# Nanobody design against an Enterococcaceae cytoplasmic protein

The nanobody covered a surface of loops and neighbouring helices on its target, a cytoplasmic protein from Enterococcaceae. The patch combined acidic and hydrophobic loop residues with an aromatic stretch near the C-terminus. Every structure and outcome described here was computed, and none was measured.

Target sequence: MEKIYADAHKYSIYNKELLKNSGLCGCFYCGAIFNYERIQSWIDGEPDQTALCPSCGIDSVIPQGSQYTLSDEFLRKMNEVWFLN

Starting nanobody: EVQLVESGGGLVQAGGSLRLSCAASGFTSSINRMYWYRQAPGKQRVVVASITNLGFTVYSNSVKGRFTISRDNAKNTVYLQMNSLKPEDTAVYYCARADNVNRKPIFHWGQGTQVTVSS

Modelled complex:
Amino acid sequence: MEKIYADAHKYSIYNKELLKNSGLCGCFYCGAIFNYERIQSWIDGEPDQTALCPSCGIDSVIPQGSQYTLSDEFLRKMNEVWFLN
Amino acid sequence: EVQLVESGGGLVQAGGSLRLSCAASGFTSSINRMYWYRQAPGKQRVVVASITNLGFTVYSNSVKGRFTISRDNAKNTVYLQMNSLKPEDTAVYYCARADNVNRKPIFHWGQGTQVTVSS
Repeated sequence: MEKIYADAHKYSIYNKELLKNSGLCGCFYCGAIFNYERIQSWIDGEPDQTALCPSCGIDSVIPQGSQYTLSDEFLRKMNEVWFLN
Repeated sequence: EVQLVESGGGLVQAGGSLRLSCAASGFTSSINRMYWYRQAPGKQRVVVASITNLGFTVYSNSVKGRFTISRDNAKNTVYLQMNSLKPEDTAVYYCARADNVNRKPIFHWGQGTQVTVSS
């Protein structure tokens, strides 16, 4: 259970190629789901750029993964794991 | 009450180094995603570096190779080691933290610390 949330979290950095190949993206900070083309801002870097969410501006964008469905429920659980204070 | 307090800013010659600290207090989680932003005079506040909950780091191209973000979870403190400083690094540097409180995204800011790099 927690492995899937840890694996998905790793996709939130240096992820331009991953997000482009996925097409479908989600932000686990604000819960937005959107197409790759909506992403307008990036943190430039090596080995790749890191997306900023087009809705909230936070670098918590992940692709659709083979091991999970990018849904409101999944993003909500990711938020609980990684941002709940 | 939650607080983020930056320290370590100052005046430094080009090519020099500074180490910024950001002490977090009042948060129930010690490992949320943390950031350094900067705001140069007359410009927008922009992200410089981030460190994830797992300790992965991201840097803007303008500082990559010169700045290092790190964290000490036991002290609830995030650092920015700034090497090879240039006059264009002159800005107010802000620590920030992303949280979810009662299912609401809450972004916390520190008060900022001035860094001035002279040529």

Numbering runs sequentially along each chain, without an antibody scheme. Each variant was made from the parent, meaning the best design up to that point, and compared with it.

## 1. R33V + S50A

R33 in CDR1 formed a salt bridge with target D59 and hydrogen bonds to target H9 and S12, while S50 in CDR2 hydrogen-bonded to the same aspartate. Replacing both was predicted to weaken binding greatly. No reliable complex emerged, perhaps because two nonpolar side chains left the aspartate short of partners.

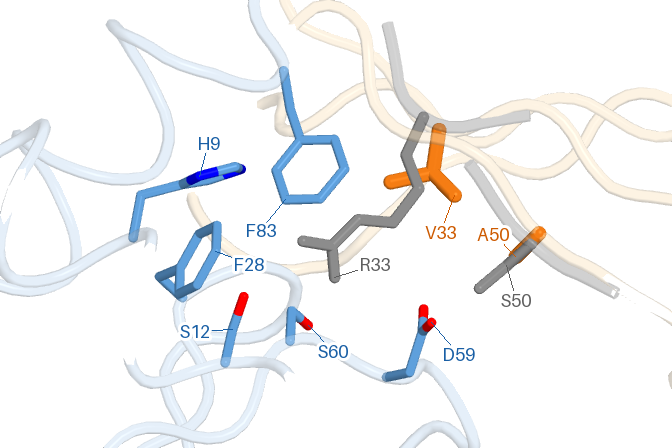
R33V + S50A overlaid on the parent's pose, with old side chains gray, new ones orange, and target residues including H9, S12 and D59 blue. Here and below, any dashes link polar atoms that lie close in one sampled model; a bond that most other predictions lack is treated as absent in the text.

## 2. F27Y + A98V

F27 in CDR1 rested against target N85, and A98 in CDR3 against target Y29 and F83. The variant was a much poorer predicted binder and could not be placed with confidence. Valine may have been too bulky beside the two rings, although the tyrosine could also have been responsible.

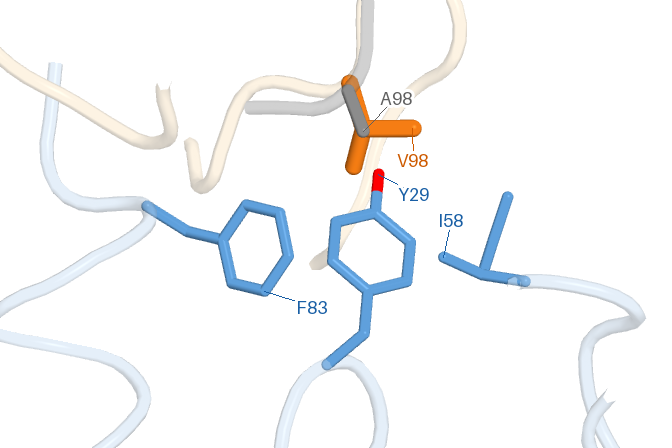
A98V overlaid on the parent's pose, with target Y29, I58 and F83.

## 3. S29N + N100H

The backbone of S29 in CDR1 hydrogen-bonded to target N85. N100 in CDR3 bonded to target N79 and paired with the backbone of target F83 and N85. These changes were predicted to be harmful. The binding arrangement became uncertain, possibly because histidine fitted poorly where the two backbones met.

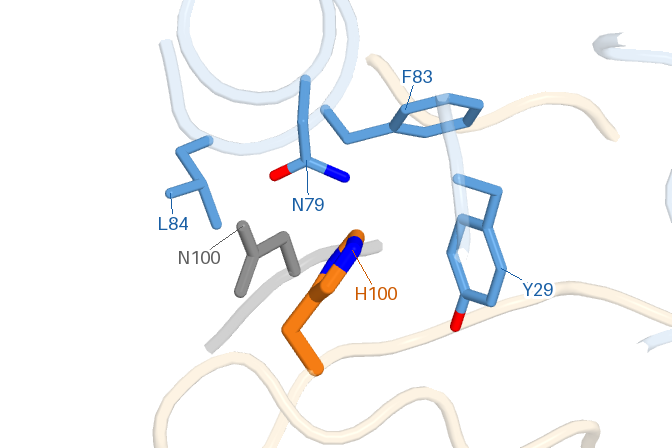
N100H with target Y29, N79, F83 and L84.

## 4. S50R + N53R

In CDR2, S50 hydrogen-bonded to target D59, and N53 to target H9 and the backbone of target W82. The two arginines were predicted to strengthen binding, and this variant became the parent.

R50 formed a salt bridge with target D59, while R53 bonded to the backbone of target V81 and lay against target L84. CDR1 lost hydrogen bonds to target F83 and N85. The new charge pair plausibly helped offset that loss, but neither arginine was tested alone.

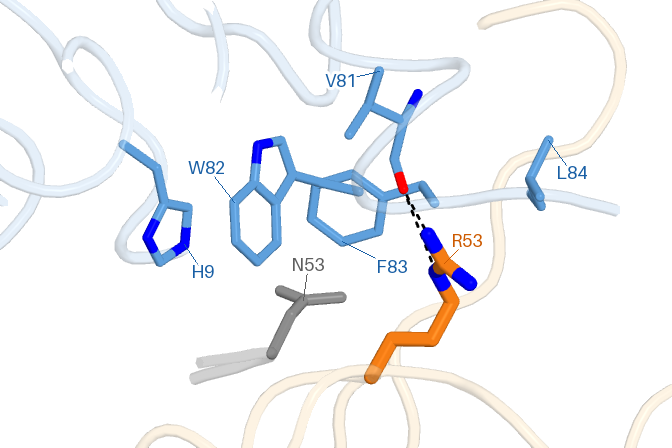
N53R with target H9, V81, W82 and L84.

## 5. N32Y + R53S

N32 in CDR1 only grazed target W82, F83 and L84, whereas R53 engaged target V81 and L84. This variant was expected to be a far weaker binder, and it had no dependable modelled complex. Tyrosine may have crowded the target's C-terminal stretch, and serine was probably too short to replace the arginine's contacts.

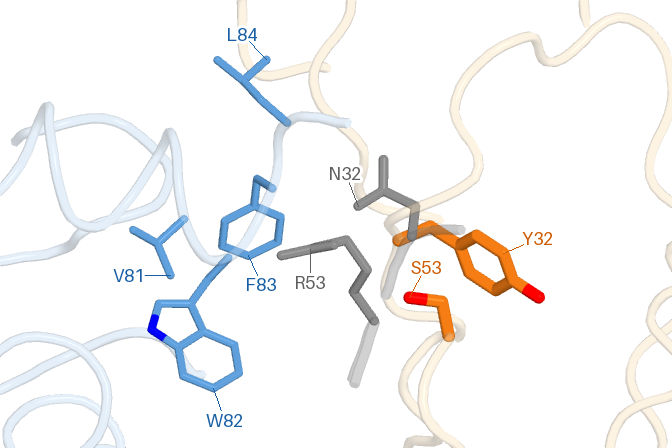
N32Y + R53S with target V81, W82, F83 and L84.

## 6. D99E + N100L

In CDR3, the backbone of D99 hydrogen-bonded to target Y29, and N100 bonded to target N79. The pair was predicted to be harmless but no improvement, so the parent stayed. E99 merely brushed target Y29, L100 settled against target Y29 and C30, and R53 lost its contacts. New packing and hydrogen bonds gained in CDR1 may have balanced the losses.

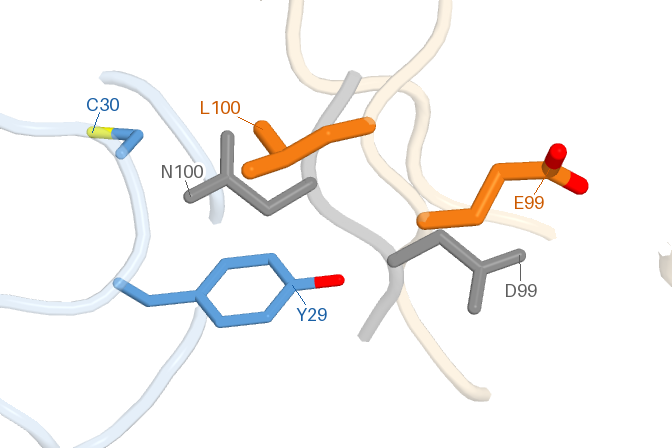
D99E + N100L with target Y29 and C30, the parent overlaid on the variant's pose.

## 7. T28Q + N32I

In CDR1, T28 had no persistent target contact, and N32 lightly touched target W82, F83 and L84. Changing them was predicted to be very harmful. Q28 remained unengaged, I32 leaned on target F83, and R53 came off target L84. These small differences did not explain so large a loss.

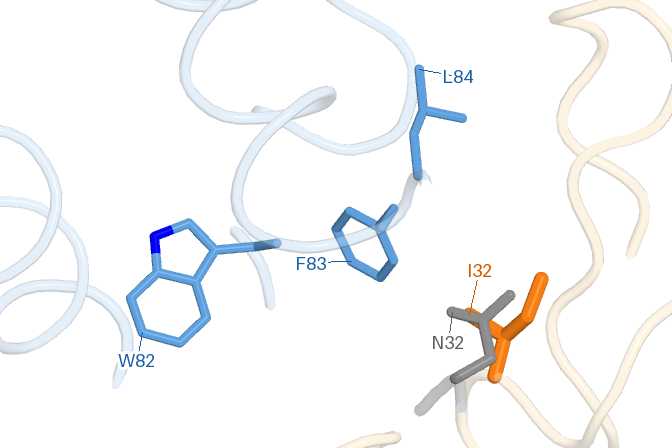
N32I with target W82, F83 and L84.

## 8. R33K + N100S

R33 formed a salt bridge with target D59, bonded to target H9 and lay against target F83, while N100 bonded to target N79. The result was a poorer predicted binder. K33 kept the salt bridge and packing but exchanged target H9 for target S60, and S100 preserved the bond to target N79. The contacts offered no clear cause.

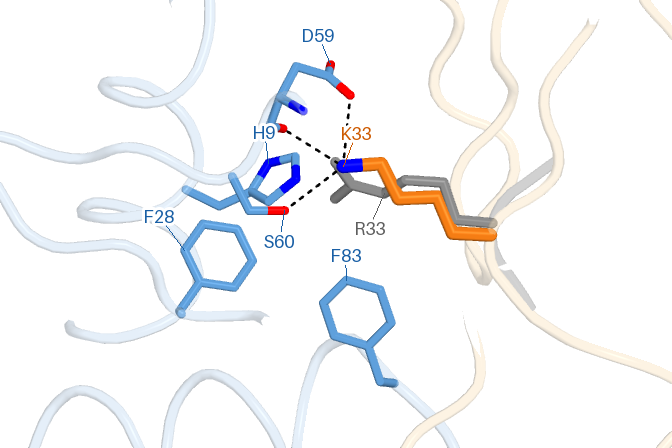
R33K with target H9, D59, S60 and F83.

## 9. R33Q + N100S

R33, which contacted target H9, D59 and F83, now became glutamine, and N100, bonded to target N79, again became serine. This combination was predicted to strengthen binding greatly and was carried forward.

Q33 retained only the contact with target F83, and S100 still bonded to target N79. Variants 8 and 9 differed only at position 33, so glutamine was clearly favored over lysine. With R50 already paired to target D59, a second positive charge nearby may have cost more in repulsion and lost hydration than it returned.

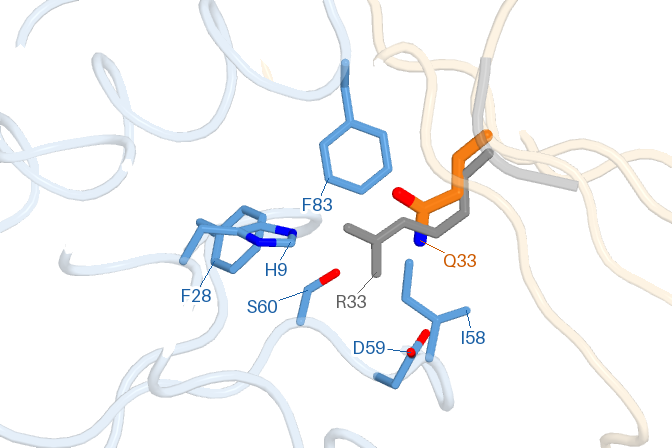
R33Q with target H9, D59 and F83.

## 10. Y35M + F107Y

Y35 in CDR1 and F107 in CDR3 both rested on target I58, and Y35 also hydrogen-bonded to target D59. The changes were predicted to weaken binding sharply, and no trustworthy pose was found. Methionine lacks the tyrosine's ring and hydroxyl, while the hydroxyl added at position 107 may have suited its hydrophobic surroundings poorly.

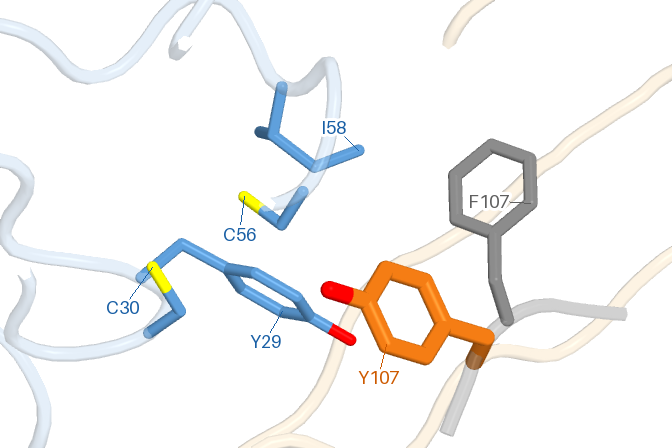
F107Y with target Y29, C30, C56 and I58.

## 11. D99T + R103E

In CDR3, the D99 backbone bonded to target Y29, and R103 lay against the likewise positive target R76. The variant was expected to be a weaker binder. E103 stayed against target R76 without forming a salt bridge, T99 bonded to the backbone of target F83, and R53 left target L84. Rearrangement around position 99 may have outweighed any relief of repulsion.

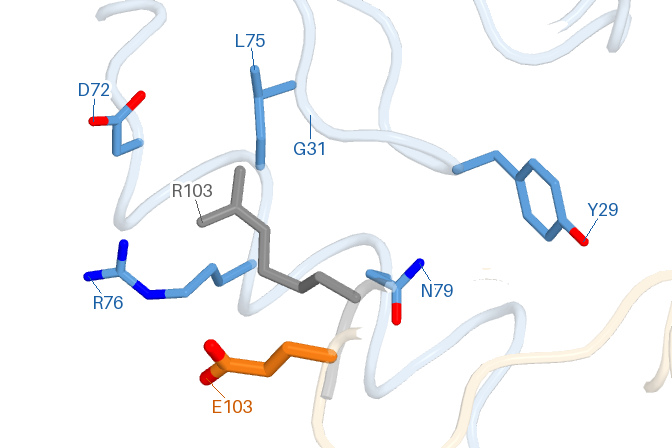
R103E with target D72, L75, R76 and N79.

## 12. Y59N + F107N

The binder's Y59, in CDR2, skimmed target I43 and D44, while F107 covered target I58. Two asparagines here were predicted to be harmful. N59 remained peripheral, N107 made no lasting contact, and S100 lost its bond to target N79. Lost hydrophobic packing was a plausible cause, despite new hydrogen bonds from CDR1 to target D59.

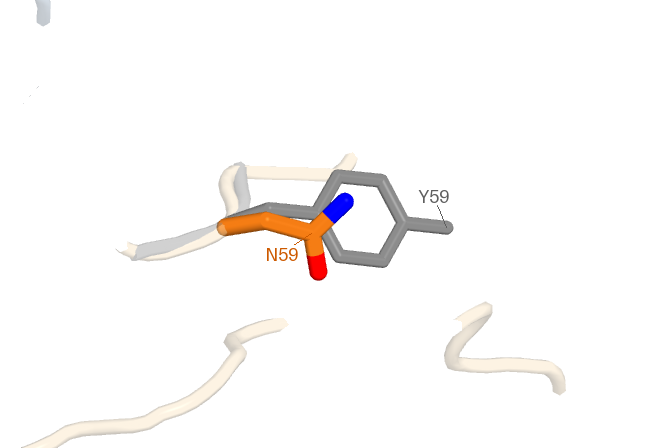
Y59N in the binder, with no target residue near enough to be drawn.

## 13. Q33R + R53P

Q33 touched target F83, and R53 engaged target V81 and L84. This was a far poorer predicted binder, with no well-defined placement. Arginine may have restored charge crowding near R50, while proline offers no hydrogen-bond donor and could have distorted CDR2.

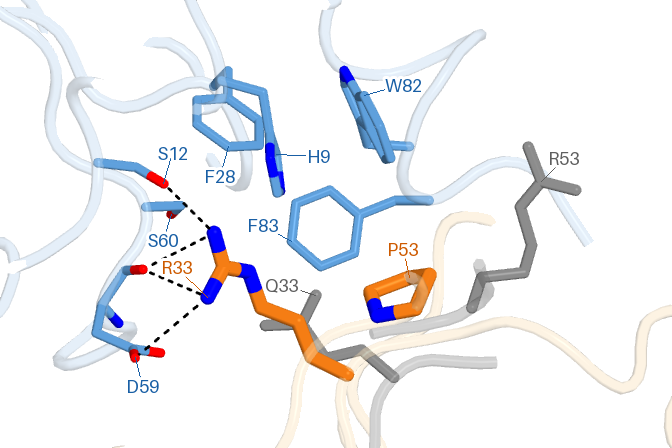
Q33R + R53P with target H9, D59, W82 and F83.

## 14. R50H + L54I

In CDR2, R50 supplied the salt bridge to target D59, and L54 lay against target M1 and W82. The pair was predicted to be highly harmful. H50 met the aspartate with a hydrogen bond and packing but no salt bridge, and I54 kept only target W82. Histidine is mostly neutral, so the lost charge pair was a likely contributor, though Y35, T52 and R53 also lost packing.

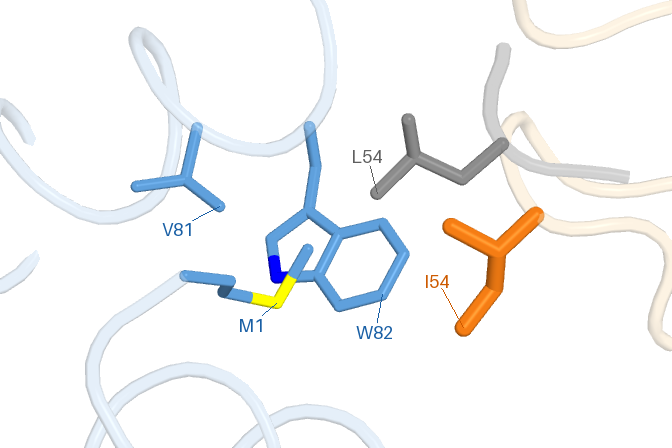
L54I with target M1, V81 and W82.

## 15. R53Y + R103Y

R53 bonded to the backbone of target V81 and touched target L84, while R103 sat against target R76. With both as tyrosine, the nanobody was expected to be a much weaker binder. Yet Y53 kept the hydrogen bond and met target W82, and Y103 added a bond to target E80. The apparently richer interface did not account for the outcome.

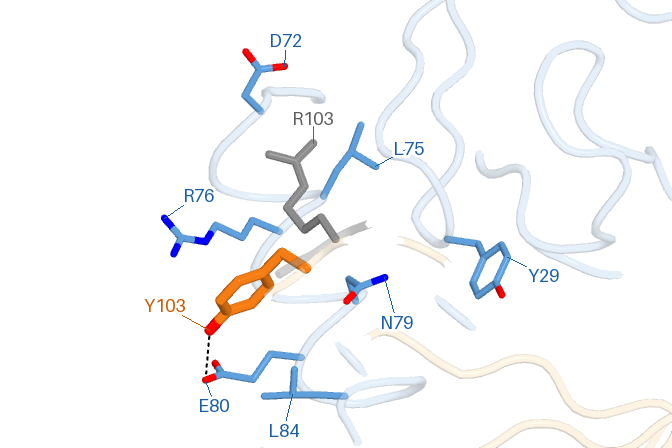
R103Y with target R76, N79 and E80.

## 16. I31S + F56K

I31 in CDR1 had no regular target partner, and F56 in CDR2 rested on target W82. These changes were predicted to weaken binding severely, leaving the pose unresolved. Lysine was probably a poor substitute for a ring against tryptophan, although serine might also have altered the shape of CDR1.

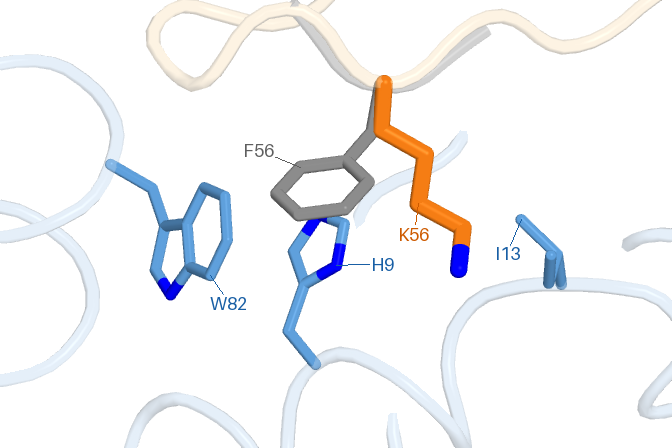
F56K overlaid on the parent's pose, with target H9, I13 and W82.

## 17. R103G + I106E

In CDR3, R103 still faced the like charge of target R76, and the I106 backbone bonded to target Y29. The changes were predicted to be helpful, and the variant became the parent.

G103 had no sustained contact, and E106 kept the backbone bond. R53 shifted its packing from target L84 to target F83, and D99 gained contact with target N85. Relief of repulsion may have contributed, but variants 11 and 15 also removed R103 and fared worse. Glycine's flexibility or the accompanying changes could have made the difference.

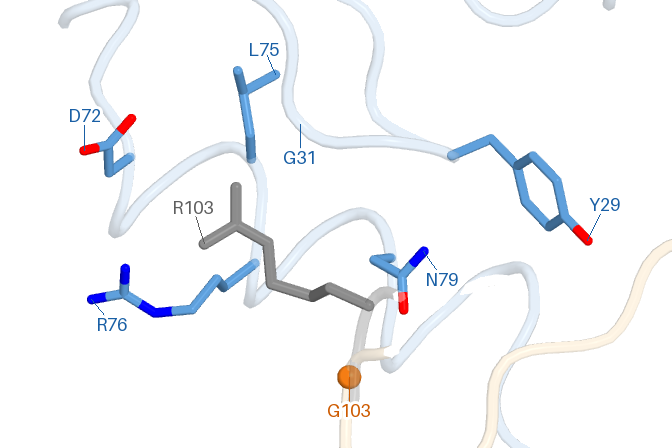
R103G with target D72, L75, R76 and N79.

## 18. S29I + S100T

The S29 backbone bonded to target N85, while S100 bonded to target N79 and paired with the backbone of target F83 and N85. The variant was a much poorer predicted binder. The nanobody shifted, neither new residue held a stable contact, and CDR3 lost interactions with target Y29 and C30. A branched side chain may have fitted badly at either position.

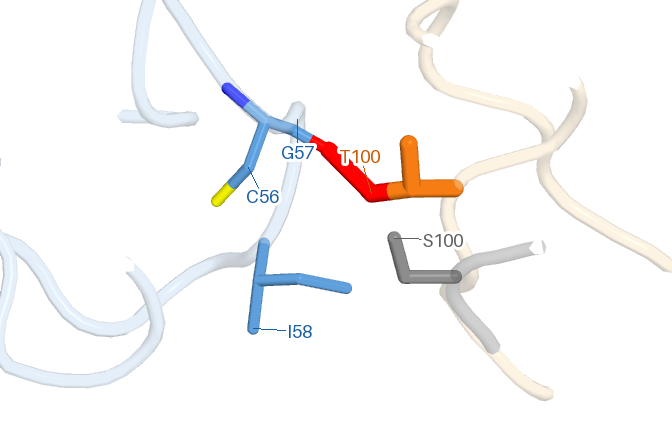
S100T with target C56, G57 and I58, the parent overlaid on the variant's pose.

## The final design and the target's preferences

Variant 17 was the best overall and a far better predicted binder than the start, with a confidently modelled interface. It carried R33Q + S50R + N53R + N100S + R103G + I106E.

Final nanobody: EVQLVESGGGLVQAGGSLRLSCAASGFTSSINQMYWYRQAPGKQRVVVARITRLGFTVYSNSVKGRFTISRDNAKNTVYLQMNSLKPEDTAVYYCARADSVNGKPEFHWGQGTQVTVSS

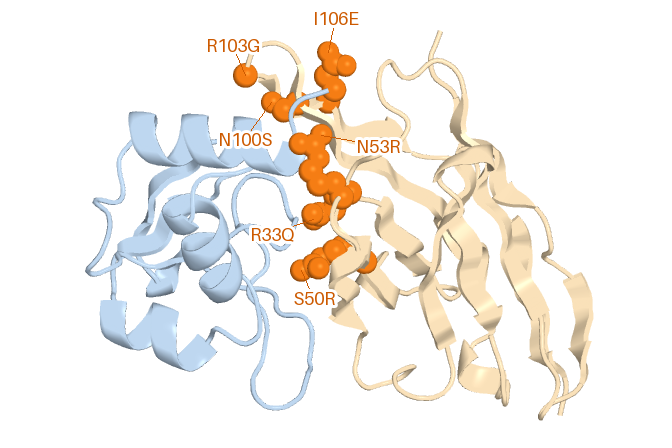
The whole final complex, with the target pale blue, the binder pale orange and side chains that differ from the start as orange spheres.

Because changes came in pairs, most preferences at single positions remained inferences. Around target D59, the predictions favored one positive partner, R50, supported by the hydrogen bond of Y35 and a neutral glutamine at position 33. Along the target's C-terminal stretch, they favored a long hydrogen-bond donor at binder position 53, small polar residues at 29, 32 and 100, and hydrophobic L54 and F56 against target W82.

In CDR3, the favored design kept small A98 against target Y29 and F83, aromatic F107 on target I58, and backbone bonds to target Y29, together with the G103 and E106 pair. Binder V47, V58 and N61 covered the target loop around I43 and D44 but were never varied.

The predictions argued against a second positive charge near target D59, bulkier side chains at binder positions 29, 32 and 98, and removal of the rings at 35, 56 and 107. Extra contacts alone did not make a better predicted binder.